# Designing a minibinder for a peptidase inhibitor family I36 protein

The target is a peptidase inhibitor family I36 protein from Pseudonocardiaceae.

Target sequence, possibly a single domain: MAATATAVAAVALAWAPANAASAGGTTCLLLAGGGARCTADNAEAERIAAANTHVVTVWENPGYTGVGIQYFKPGGGCTAESDFSPADYGFDIPLLNGARWVSSVRKVDTGHCNWVLVGPSGGRSTEVEGDWPRLSELGDGWDNRAVRILVD

Starting binder sequence: SSYLRELLRQPRSEGSREWYRSEAEFWEKAFNQSLEALRSKKGTLSDAQRERLIEDAVDAFEMYEVFLSLANGDPRPASDEELEAMRRELEAI

Modelled complex:
Amino acid sequence: MAATATAVAAVALAWAPANAASAGGTTCLLLAGGGARCTADNAEAERIAAANTHVVTVWENPGYTGVGIQYFKPGGGCTAESDFSPADYGFDIPLLNGARWVSSVRKVDTGHCNWVLVGPSGGRSTEVEGDWPRLSELGDGWDNRAVRILVD
Amino acid sequence: SSYLRELLRQPRSEGSREWYRSEAEFWEKAFNQSLEALRSKKGTLSDAQRERLIEDAVDAFEMYEVFLSLANGDPRPASDEELEAMRRELEAI
């Protein structure tokens, strides 16, 4: 079995640009100190899901379809108090084919994990307490804009 | 932007410098993502796509400069001249 020989490949995948690793269903875990480590490998994704809290999924298309990224954080779920500090709960959203792409966001069913999008100029969306199936209808339009999602 | 103005107005502490460096690093990565797309997709981008990447890179540069200056304890936004110079460099790619 060659699985043990590929530990270097797993580290190399973690260092690749996220858009190179994110095609077709990706799972990302928030790292201590910010940033995230992402994988498209199902076994690694299952290990992440078993040990961490799924807070949001971002989707390429309206209606929660297309390329998606599932974001996890260590520890328990969110509290009802929200300050949206990027250092605590900020997830980078990688480019897809050189472009911004997120068009819908699905909140995990349990907990108090609300979310806010951050745009290319640092501006923030209104806070959302649930799913949002069409980001063009959020505020003054957030389709294909987000560079980061804050969850709190 | 109002977010940047409010950020520059806030009191600063040593704990905040670590956060400011982390934010500067994020915006540096965002800038480099846009820059790499401009370089690697040269000739295949539509005019609109190219303009959007340039705008995003200039915005990321502005964010980077603010957070870097906060991390260094000398809070300053990038000047309009600096932003325009960056835009001109990007347009030359």
């Amino acid at each position: 079995m060659a699985a043990t020989a590929t530990a270097v490949a797993a580290v190399a995948l973690a260092w690749a640009p996220a858009n190179a690793a994110s095609a077709g269903g990706t799972t990302c875990l928030l790292l201590a100190g910010g940033g995230a480590r992402c994988t498209a490998d199902n076994a690694e994704a299952e290990r992440i899901a078993a040990a961490n809290t799924h807070v949001v999924t971002v989707w390429e298309n309206p209606g929660y379809t297309g390329v998606g990224i599932q974001y996890f954080k260590p520890g328990g779920g969110c509290t009802a108090e929200s300050d949206f500090s990027p250092a605590d709960y900020g997830f980078d959203i990688p480019l897809l084919n050189g472009a911004r792409w997120v068009s819908s966001v699905r909140k995990v069913d349990t907990g108090h994990c609300n979310w806010v999008l951050v745009g290319p100029s640092g501006g923030r969306s209104t806070e959302v307490e649930g799913d949002w199936p069409r980001l063009s209808e959020l505020g003054d339009g957030w389709d294909n804009r987000a560079v980061r999602i804050l969850v709190d | 932007s109002s977010y940047l103005r409010e950020l520059l107005r806030q009191p600063r502490s040593e704990g905040s410098r670590e956060w400011y460096r982390s934010e500067a690093e994020f915006w540096e990565k965002a800038f480099n993502q846009s820059l790499e797309a401009l370089r690697s997709k040269k000739g295949t981008l539509s005019d609109a796509q190219r303009e959007r990447l340039i705008e995003d890179a200039v915005d990321a540069f502005e964010m980077y400069e603010v957070f870097l200056s906060l991390a260094n304890g000398d809070p300053r936004p990038a000047s309009d001249e600096e932003l325009e110079a960056m835009r001109r460099e990007l347009e030359a790619i």

All structures and binding outcomes here are computational predictions, and none has been measured.

## Mutant 1

Is the starting binder improved by Q33→R together with D56→H?

It appears not; predicted binding worsens. In the starting binder, Q33 on helix 2 hydrogen-bonds to target R100, and D56 on helix 3 rests against target P120. The mutant cannot be placed reliably, so its contacts are unknown. An arginine facing R100 could be repelled, but either replacement may be responsible. The starting binder remains the parent, the design on which the next mutant is built.

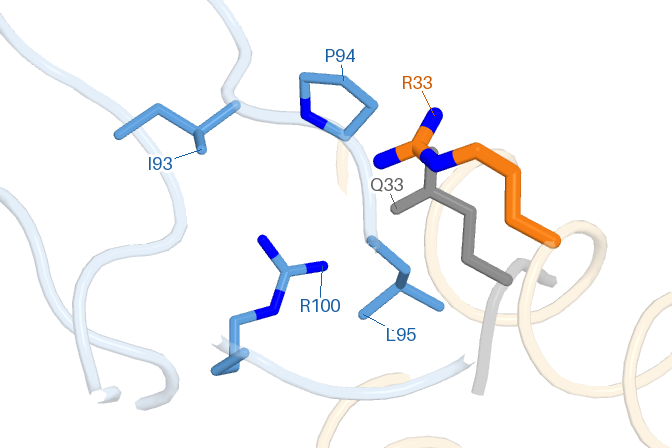
Q33→R near target I93, P94, L95 and R100, with the old side chain gray, the new one orange and target residues blue. Dashes in these pictures mark polar contacts in a single prediction; some don't hold up in repeat predictions, and the text doesn't count them.

## Mutant 2

How does binding shift, if at all, with K41→E and A60→S?

It is predicted to shift downward. Binder K41, on helix 2, lies against target loop residues N97 and G98, while A60 on helix 3 only grazes target P120. No dependable bound structure emerges for the mutant. Glutamate reverses the charge and shortens the side chain, which may spoil the loop contact, though the serine's effect cannot be separated out. Neither replacement is kept.

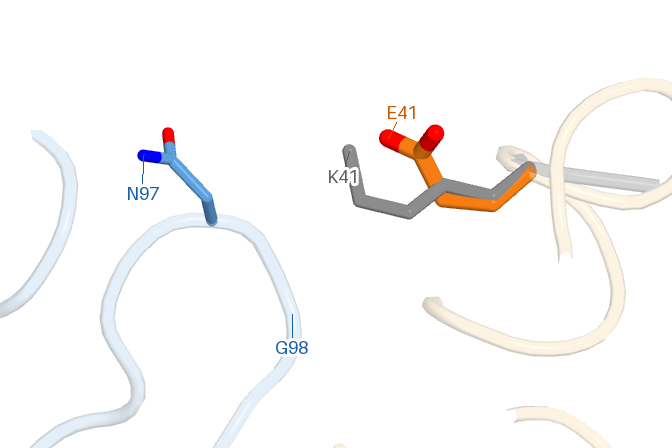
K41→E beside target N97 and G98, with the mutant overlaid on the parent's pose.

## Mutant 3

How would you describe the impact of F26→W and D59→E on binding?

Negative, according to the prediction. Binder F26, on helix 2, sits against target strand residues D92, V147 and R148, and D59 on helix 3 meets target S121. Both replacements preserve the general chemistry while adding size, so crowding is plausible at either site, but the mutant's placement is too uncertain to show it. The parent stays.

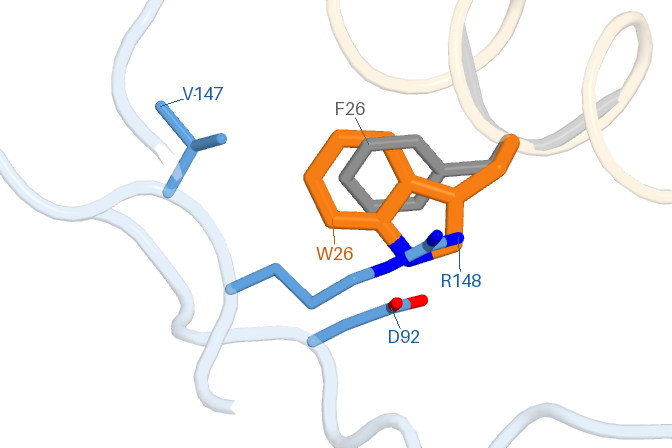
F26→W among target D92, V147 and R148, with the mutant overlaid on the parent's pose.

## Mutant 4

Assume K29→T is introduced. Is binding to the target predicted to drop?

Yes, it is predicted to drop. Binder K29, on helix 2, forms a salt bridge with target D92, whereas the mutant has no clear docking position. Threonine is short and uncharged, so it cannot replace that bridge, and it is also less suited to a helix. Either property could explain the decline. K29 is retained.

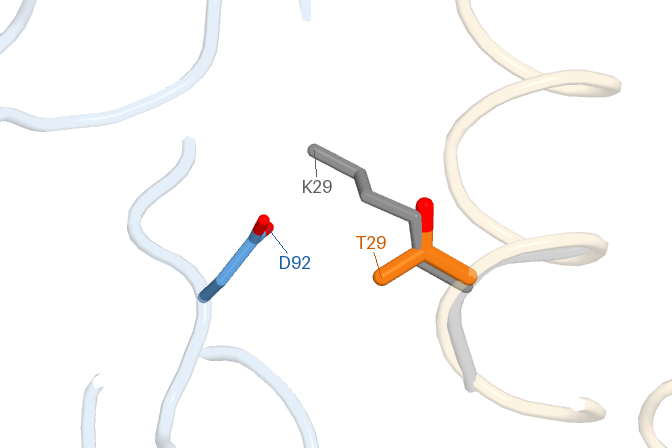
K29→T beside target D92, with the mutant superimposed on the parent's pose.

## Mutant 5

Relative to the parent, is the D59→E mutant a tighter or a looser binder?

Looser, as modelled. Binder D59 contacts target S121, and with glutamate there the complex is no longer predicted with confidence. The charge is unchanged, which suggests that the extra length fits poorly beside this loop. Because D59→E is unfavorable alone, mutant 3 does not show whether F26→W does any harm. The parent keeps D59.

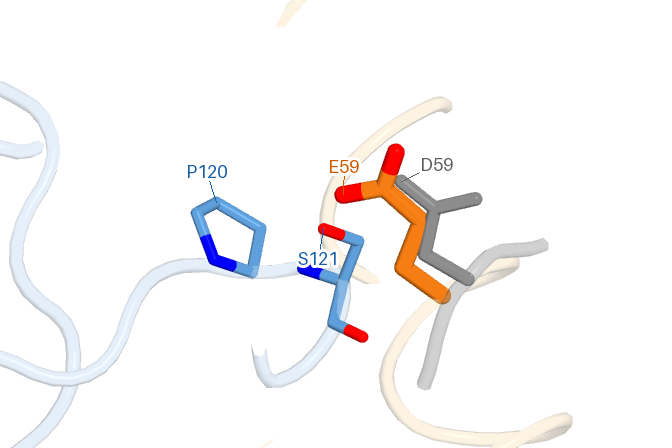
D59→E next to target P120 and S121.

## Mutant 6

Is S1→N harmful or helpful?

Helpful, apparently: predicted binding improves. S1, in the binder's N-terminal loop, only brushes target S121, while N1 hydrogen-bonds to that residue's backbone. Asparagine's amide reaches farther than serine's hydroxyl, which probably makes the bond possible. Elsewhere, binder A37 gains a contact with target G98. This mutant becomes the parent.

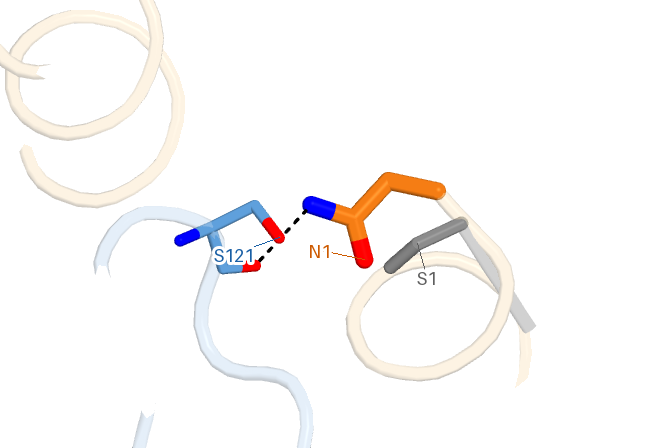
S1→N beside target S121.

## Mutant 7

Is the binder improved by E23→K and R52→Y?

It appears not; predicted binding worsens sharply. Binder E23, on helix 2, forms a salt bridge with target R148, while R52 on helix 3 lies near the like charge of target R145. The mutant yields no trustworthy arrangement. Tyrosine should relieve one repulsion, but lysine would turn an attraction into another. That makes E23→K the likelier cause, although it is not tested alone. Both are discarded.

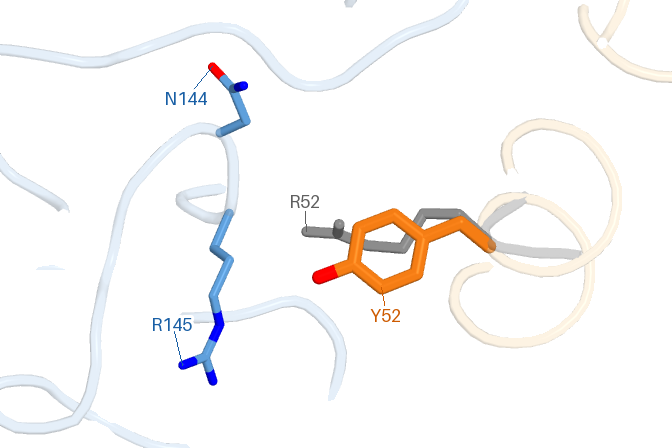
R52→Y near target N144 and R145, with the mutant overlaid on the parent's pose.

## Mutant 8

Which way, if any, does binding move with K41→I and R52→W?

It moves far downward in the prediction. The parent sets K41 against target N97 and G98, and R52 near target R145; where the mutant sits is unresolved. Both replacements exchange a flexible, charged side chain for a bulky hydrophobic one, which may suit these polar surroundings poorly. Removing the like charge at position 52 again fails to yield a better design, and the parent stands.

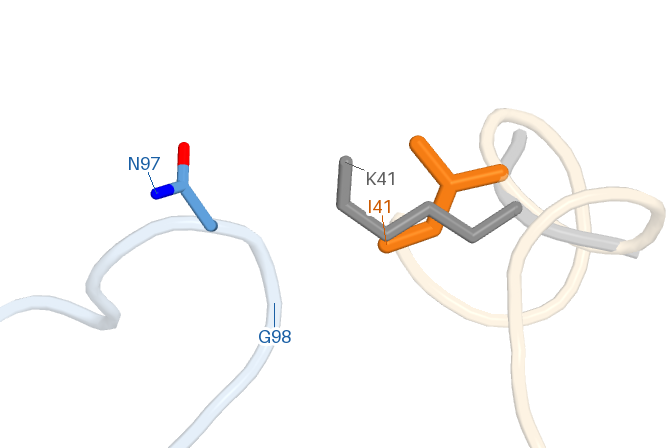
K41→I next to target N97 and G98.

## Mutant 9

What impact do W19→H and L53→H have on binding?

A strongly negative one is predicted. In this parent, W19 on helix 2 only skims target P86, and L53 on helix 3 has a similarly faint contact with target G98. The mutant cannot be docked convincingly, and such light contacts do not explain so large a loss. Neither histidine is carried forward.

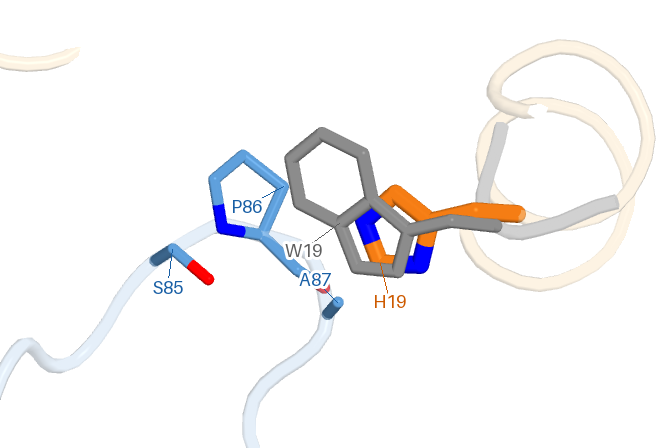
W19→H near target S85, P86 and A87.

## Mutant 10

Suppose F26→Q and L53→W are introduced. Is binding expected to drop?

Yes, it is expected to drop steeply. Binder F26 covers target D92, V147 and R148, while L53 hardly reaches target G98. The mutant's contacts cannot be assigned. Glutamine gives up the flat aromatic face that lies on the target's strands, and tryptophan may be too bulky at position 53, so either could contribute. The parent is unchanged.

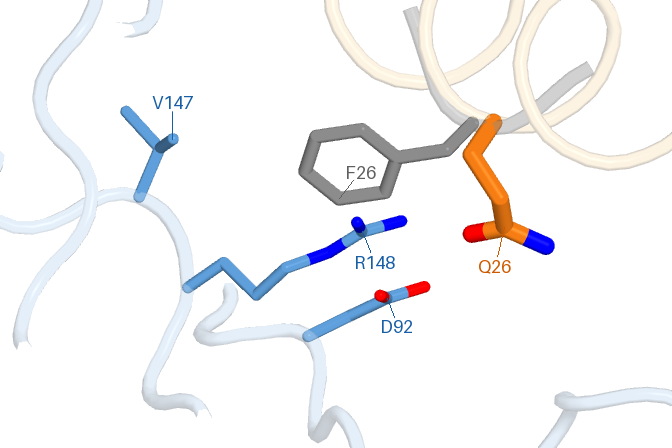
F26→Q among target D92, V147 and R148, with the mutant superimposed on the parent's pose.

## Mutant 11

Compared with the parent, does the mutant with W19→Y and M63→V bind more tightly or more loosely?

Much more tightly, by prediction. Binder Y19 settles against target P86, which W19 only skims; aromatic rings often pair well with proline. On helix 3, V63 keeps methionine's contact with target S121 but gives up G122. Binder Y3 now meets target G123 and binder E23 meets P86, while binder A37 leaves target G98.

The smaller side chains may let the surfaces fit more closely, but neither can take the credit alone. Both join N1 in the new parent.

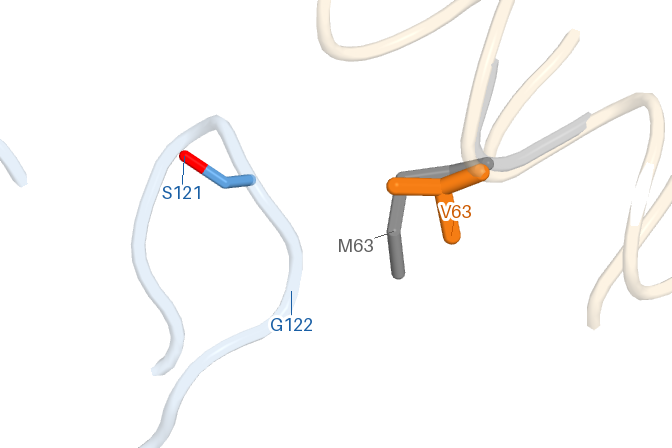
M63→V beside target S121 and G122, with the old binder overlaid on the new pose.

## Mutant 12

Is the combination of R39→Y and Y64→A harmful or helpful?

Harmful, apparently, since computed binding weakens. Neither binder position, 39 on helix 2 or 64 on helix 3, touches the target consistently before or after. Even so, binder Y3 loses its contact with target G123. The effect may be indirect, perhaps through altered packing within the binder. Both replacements are dropped.

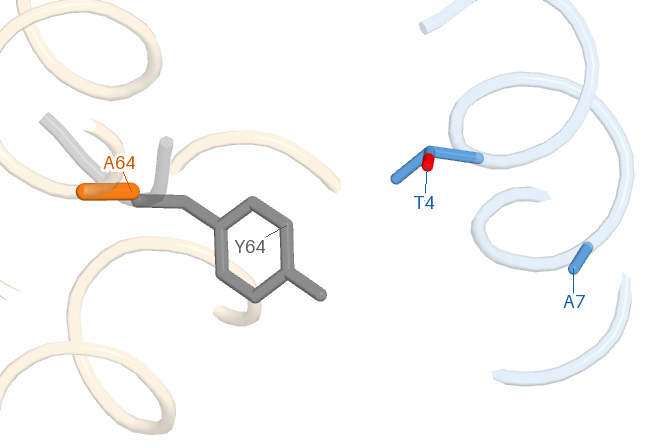
Y64→A shown with target T4 and A7.

## Mutant 13

Does E89→R improve the binder?

It appears not; predicted binding stays about the same. Position 89, on the binder's helix 4, makes no lasting target contact as either glutamate or arginine, which probably explains why reversing its charge matters so little. The parent keeps E89.

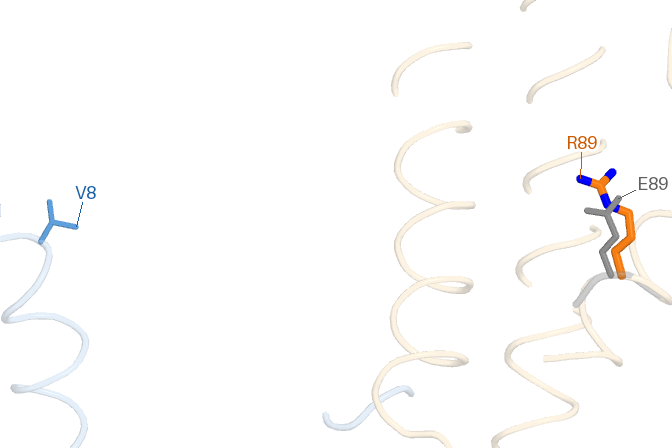
E89→R shown with target V8.

## Mutant 14

How does binding shift, if at all, with L8→I and W27→F?

The predicted shift is sharply downward. Binder W27, on helix 2, spans target V118, P120, G122 and V147, whereas F27 retains only G122. The binder changes position, with its D59 gaining target P120 and its E23 losing target P86. Position 8, on helix 1, has no consistent target contact in either form. The smaller ring at 27 is therefore the likelier cause, though an indirect effect of I8 remains possible. Neither is kept.

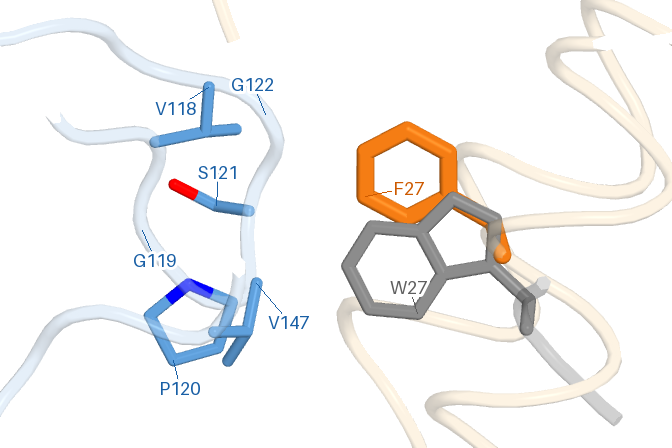
W27→F against target V118, G119, P120, S121, G122 and V147.

## Mutant 15

How would you describe the effect of E23→Y and L68→F on binding?

Strongly negative, as computed. Binder E23 touches target P86 and forms a salt bridge with target R148, while L68 on helix 3 has no stable partner on the target. No reliable complex is obtained for the mutant. Like lysine in mutant 7, tyrosine removes the negative charge facing R148, suggesting that the bridge matters, although both mutants carry a second replacement. The parent stays.

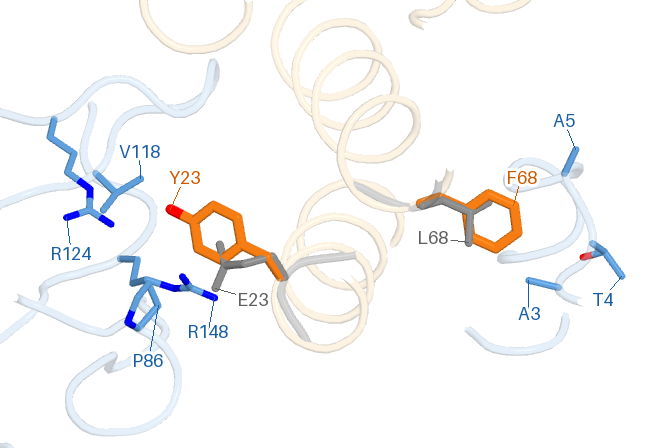
E23→Y and L68→F with target A3, T4, A5, P86, V118, R124 and R148, the mutant overlaid on the parent's pose.

## Mutant 16

Assume W27→Y and E65→R are introduced. Is binding predicted to fall?

Yes, a large fall is predicted. Binder W27 covers target V118, P120, G122 and V147, while E65 on helix 3 makes no regular target contact. The mutant's binding geometry is uncertain. Tyrosine, like phenylalanine, may be too small for this mostly nonpolar patch, though the charge reversal at 65 could also contribute. Both replacements are set aside.

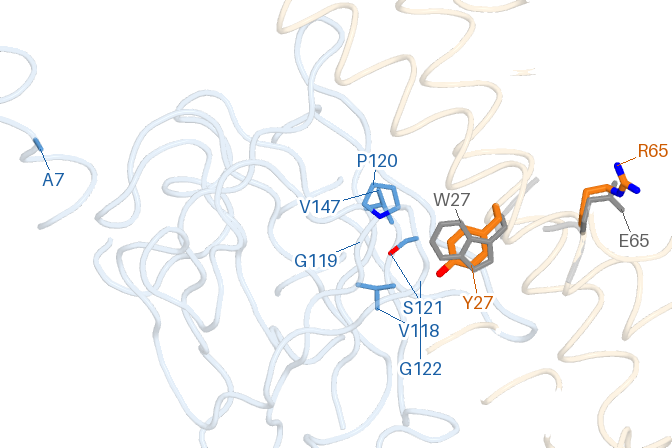
W27→Y and E65→R with target A7, V118 through G122, and V147.

## Mutant 17

Relative to the parent, do K29→R and Q33→E give a tighter or a looser binder?

Tighter, the prediction says. In this parent, K29 only grazes target D92; R29 forms a salt bridge with it, despite lying near the positive target R148. Binder Q33 touches target L95 and hydrogen-bonds to target R100. E33 instead forms a salt bridge with R100, lies against target P94 and L95, and hydrogen-bonds to the L95 backbone.

The binder also moves: its L53 meets target L95, its E23 leaves target P86, and its R52 is no longer close to target R145. Better charge pairing plausibly explains the gain, though each replacement's share is unknown. Both enter the new parent.

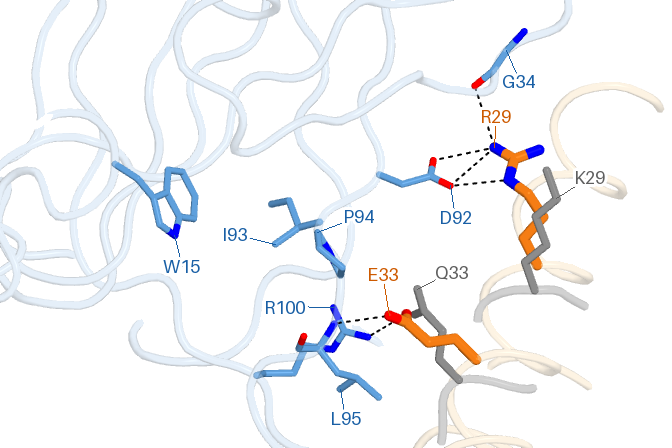
Q33→E and K29→R with target residues including D92, I93, P94, L95 and R100.

## Mutant 18

Is W27→I harmful or helpful?

Very harmful, apparently, with a large loss of predicted binding. Binder W27 again bridges target V118, P120, G122 and V147, while the isoleucine mutant finds no well-defined position. This replacement comes alone, so the loss belongs to position 27. Together with the phenylalanine and tyrosine mutants, it suggests that being hydrophobic or aromatic is not enough and that tryptophan's broad double ring is what fits. W27 is retained.

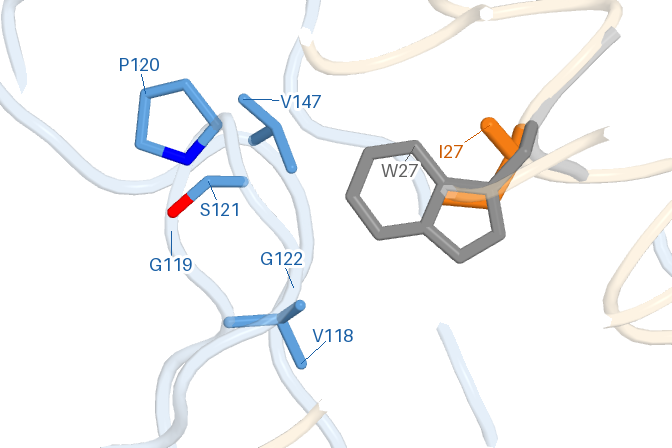
W27→I near target V118 through G122 and V147, with the mutant overlaid on the parent's pose.

## The resulting design

The best design is mutant 17, which carries S1→N, W19→Y, K29→R, Q33→E and M63→V. Its interface is modelled with confidence, and it is predicted to bind far better than the starting binder.

Final sequence: NSYLRELLRQPRSEGSREYYRSEAEFWERAFNESLEALRSKKGTLSDAQRERLIEDAVDAFEVYEVFLSLANGDPRPASDEELEAMRRELEAI

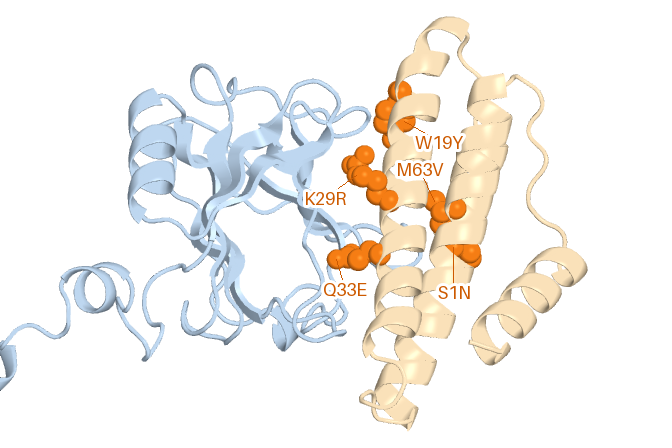
The whole final complex, with the target pale blue, the binder pale orange and side chains that differ from the start as orange spheres.

## What this target wants from a binder

The predictions favor an aromatic center on binder helix 2. The clearest preference is for tryptophan at 27, covering target V118, P120, G122 and V147. Phenylalanine at 26 against the target's strands and tyrosine at 19 against target P86 also appear suitable, though that evidence comes from paired replacements.

Around this center, they favor complementary charges: glutamate at 23 for target R148, a long positive side chain at 29 for target D92, and glutamate at 33 for target R100. Binder K41 and L53 add contacts along the target loop from L95 to G98.

Along the target loop from P120 to G123, the favored design mostly uses compact side chains: asparagine at 1 for a backbone hydrogen bond, aspartates at 56 and 59, and valine at 63, with binder Y3 alongside.

The predictions argue against shrinking binder W27, lengthening D59, or removing the charges that pair with the target. Positions outside the interface also call for care, since changing 39 and 64 together weakens predicted binding without either holding a target contact.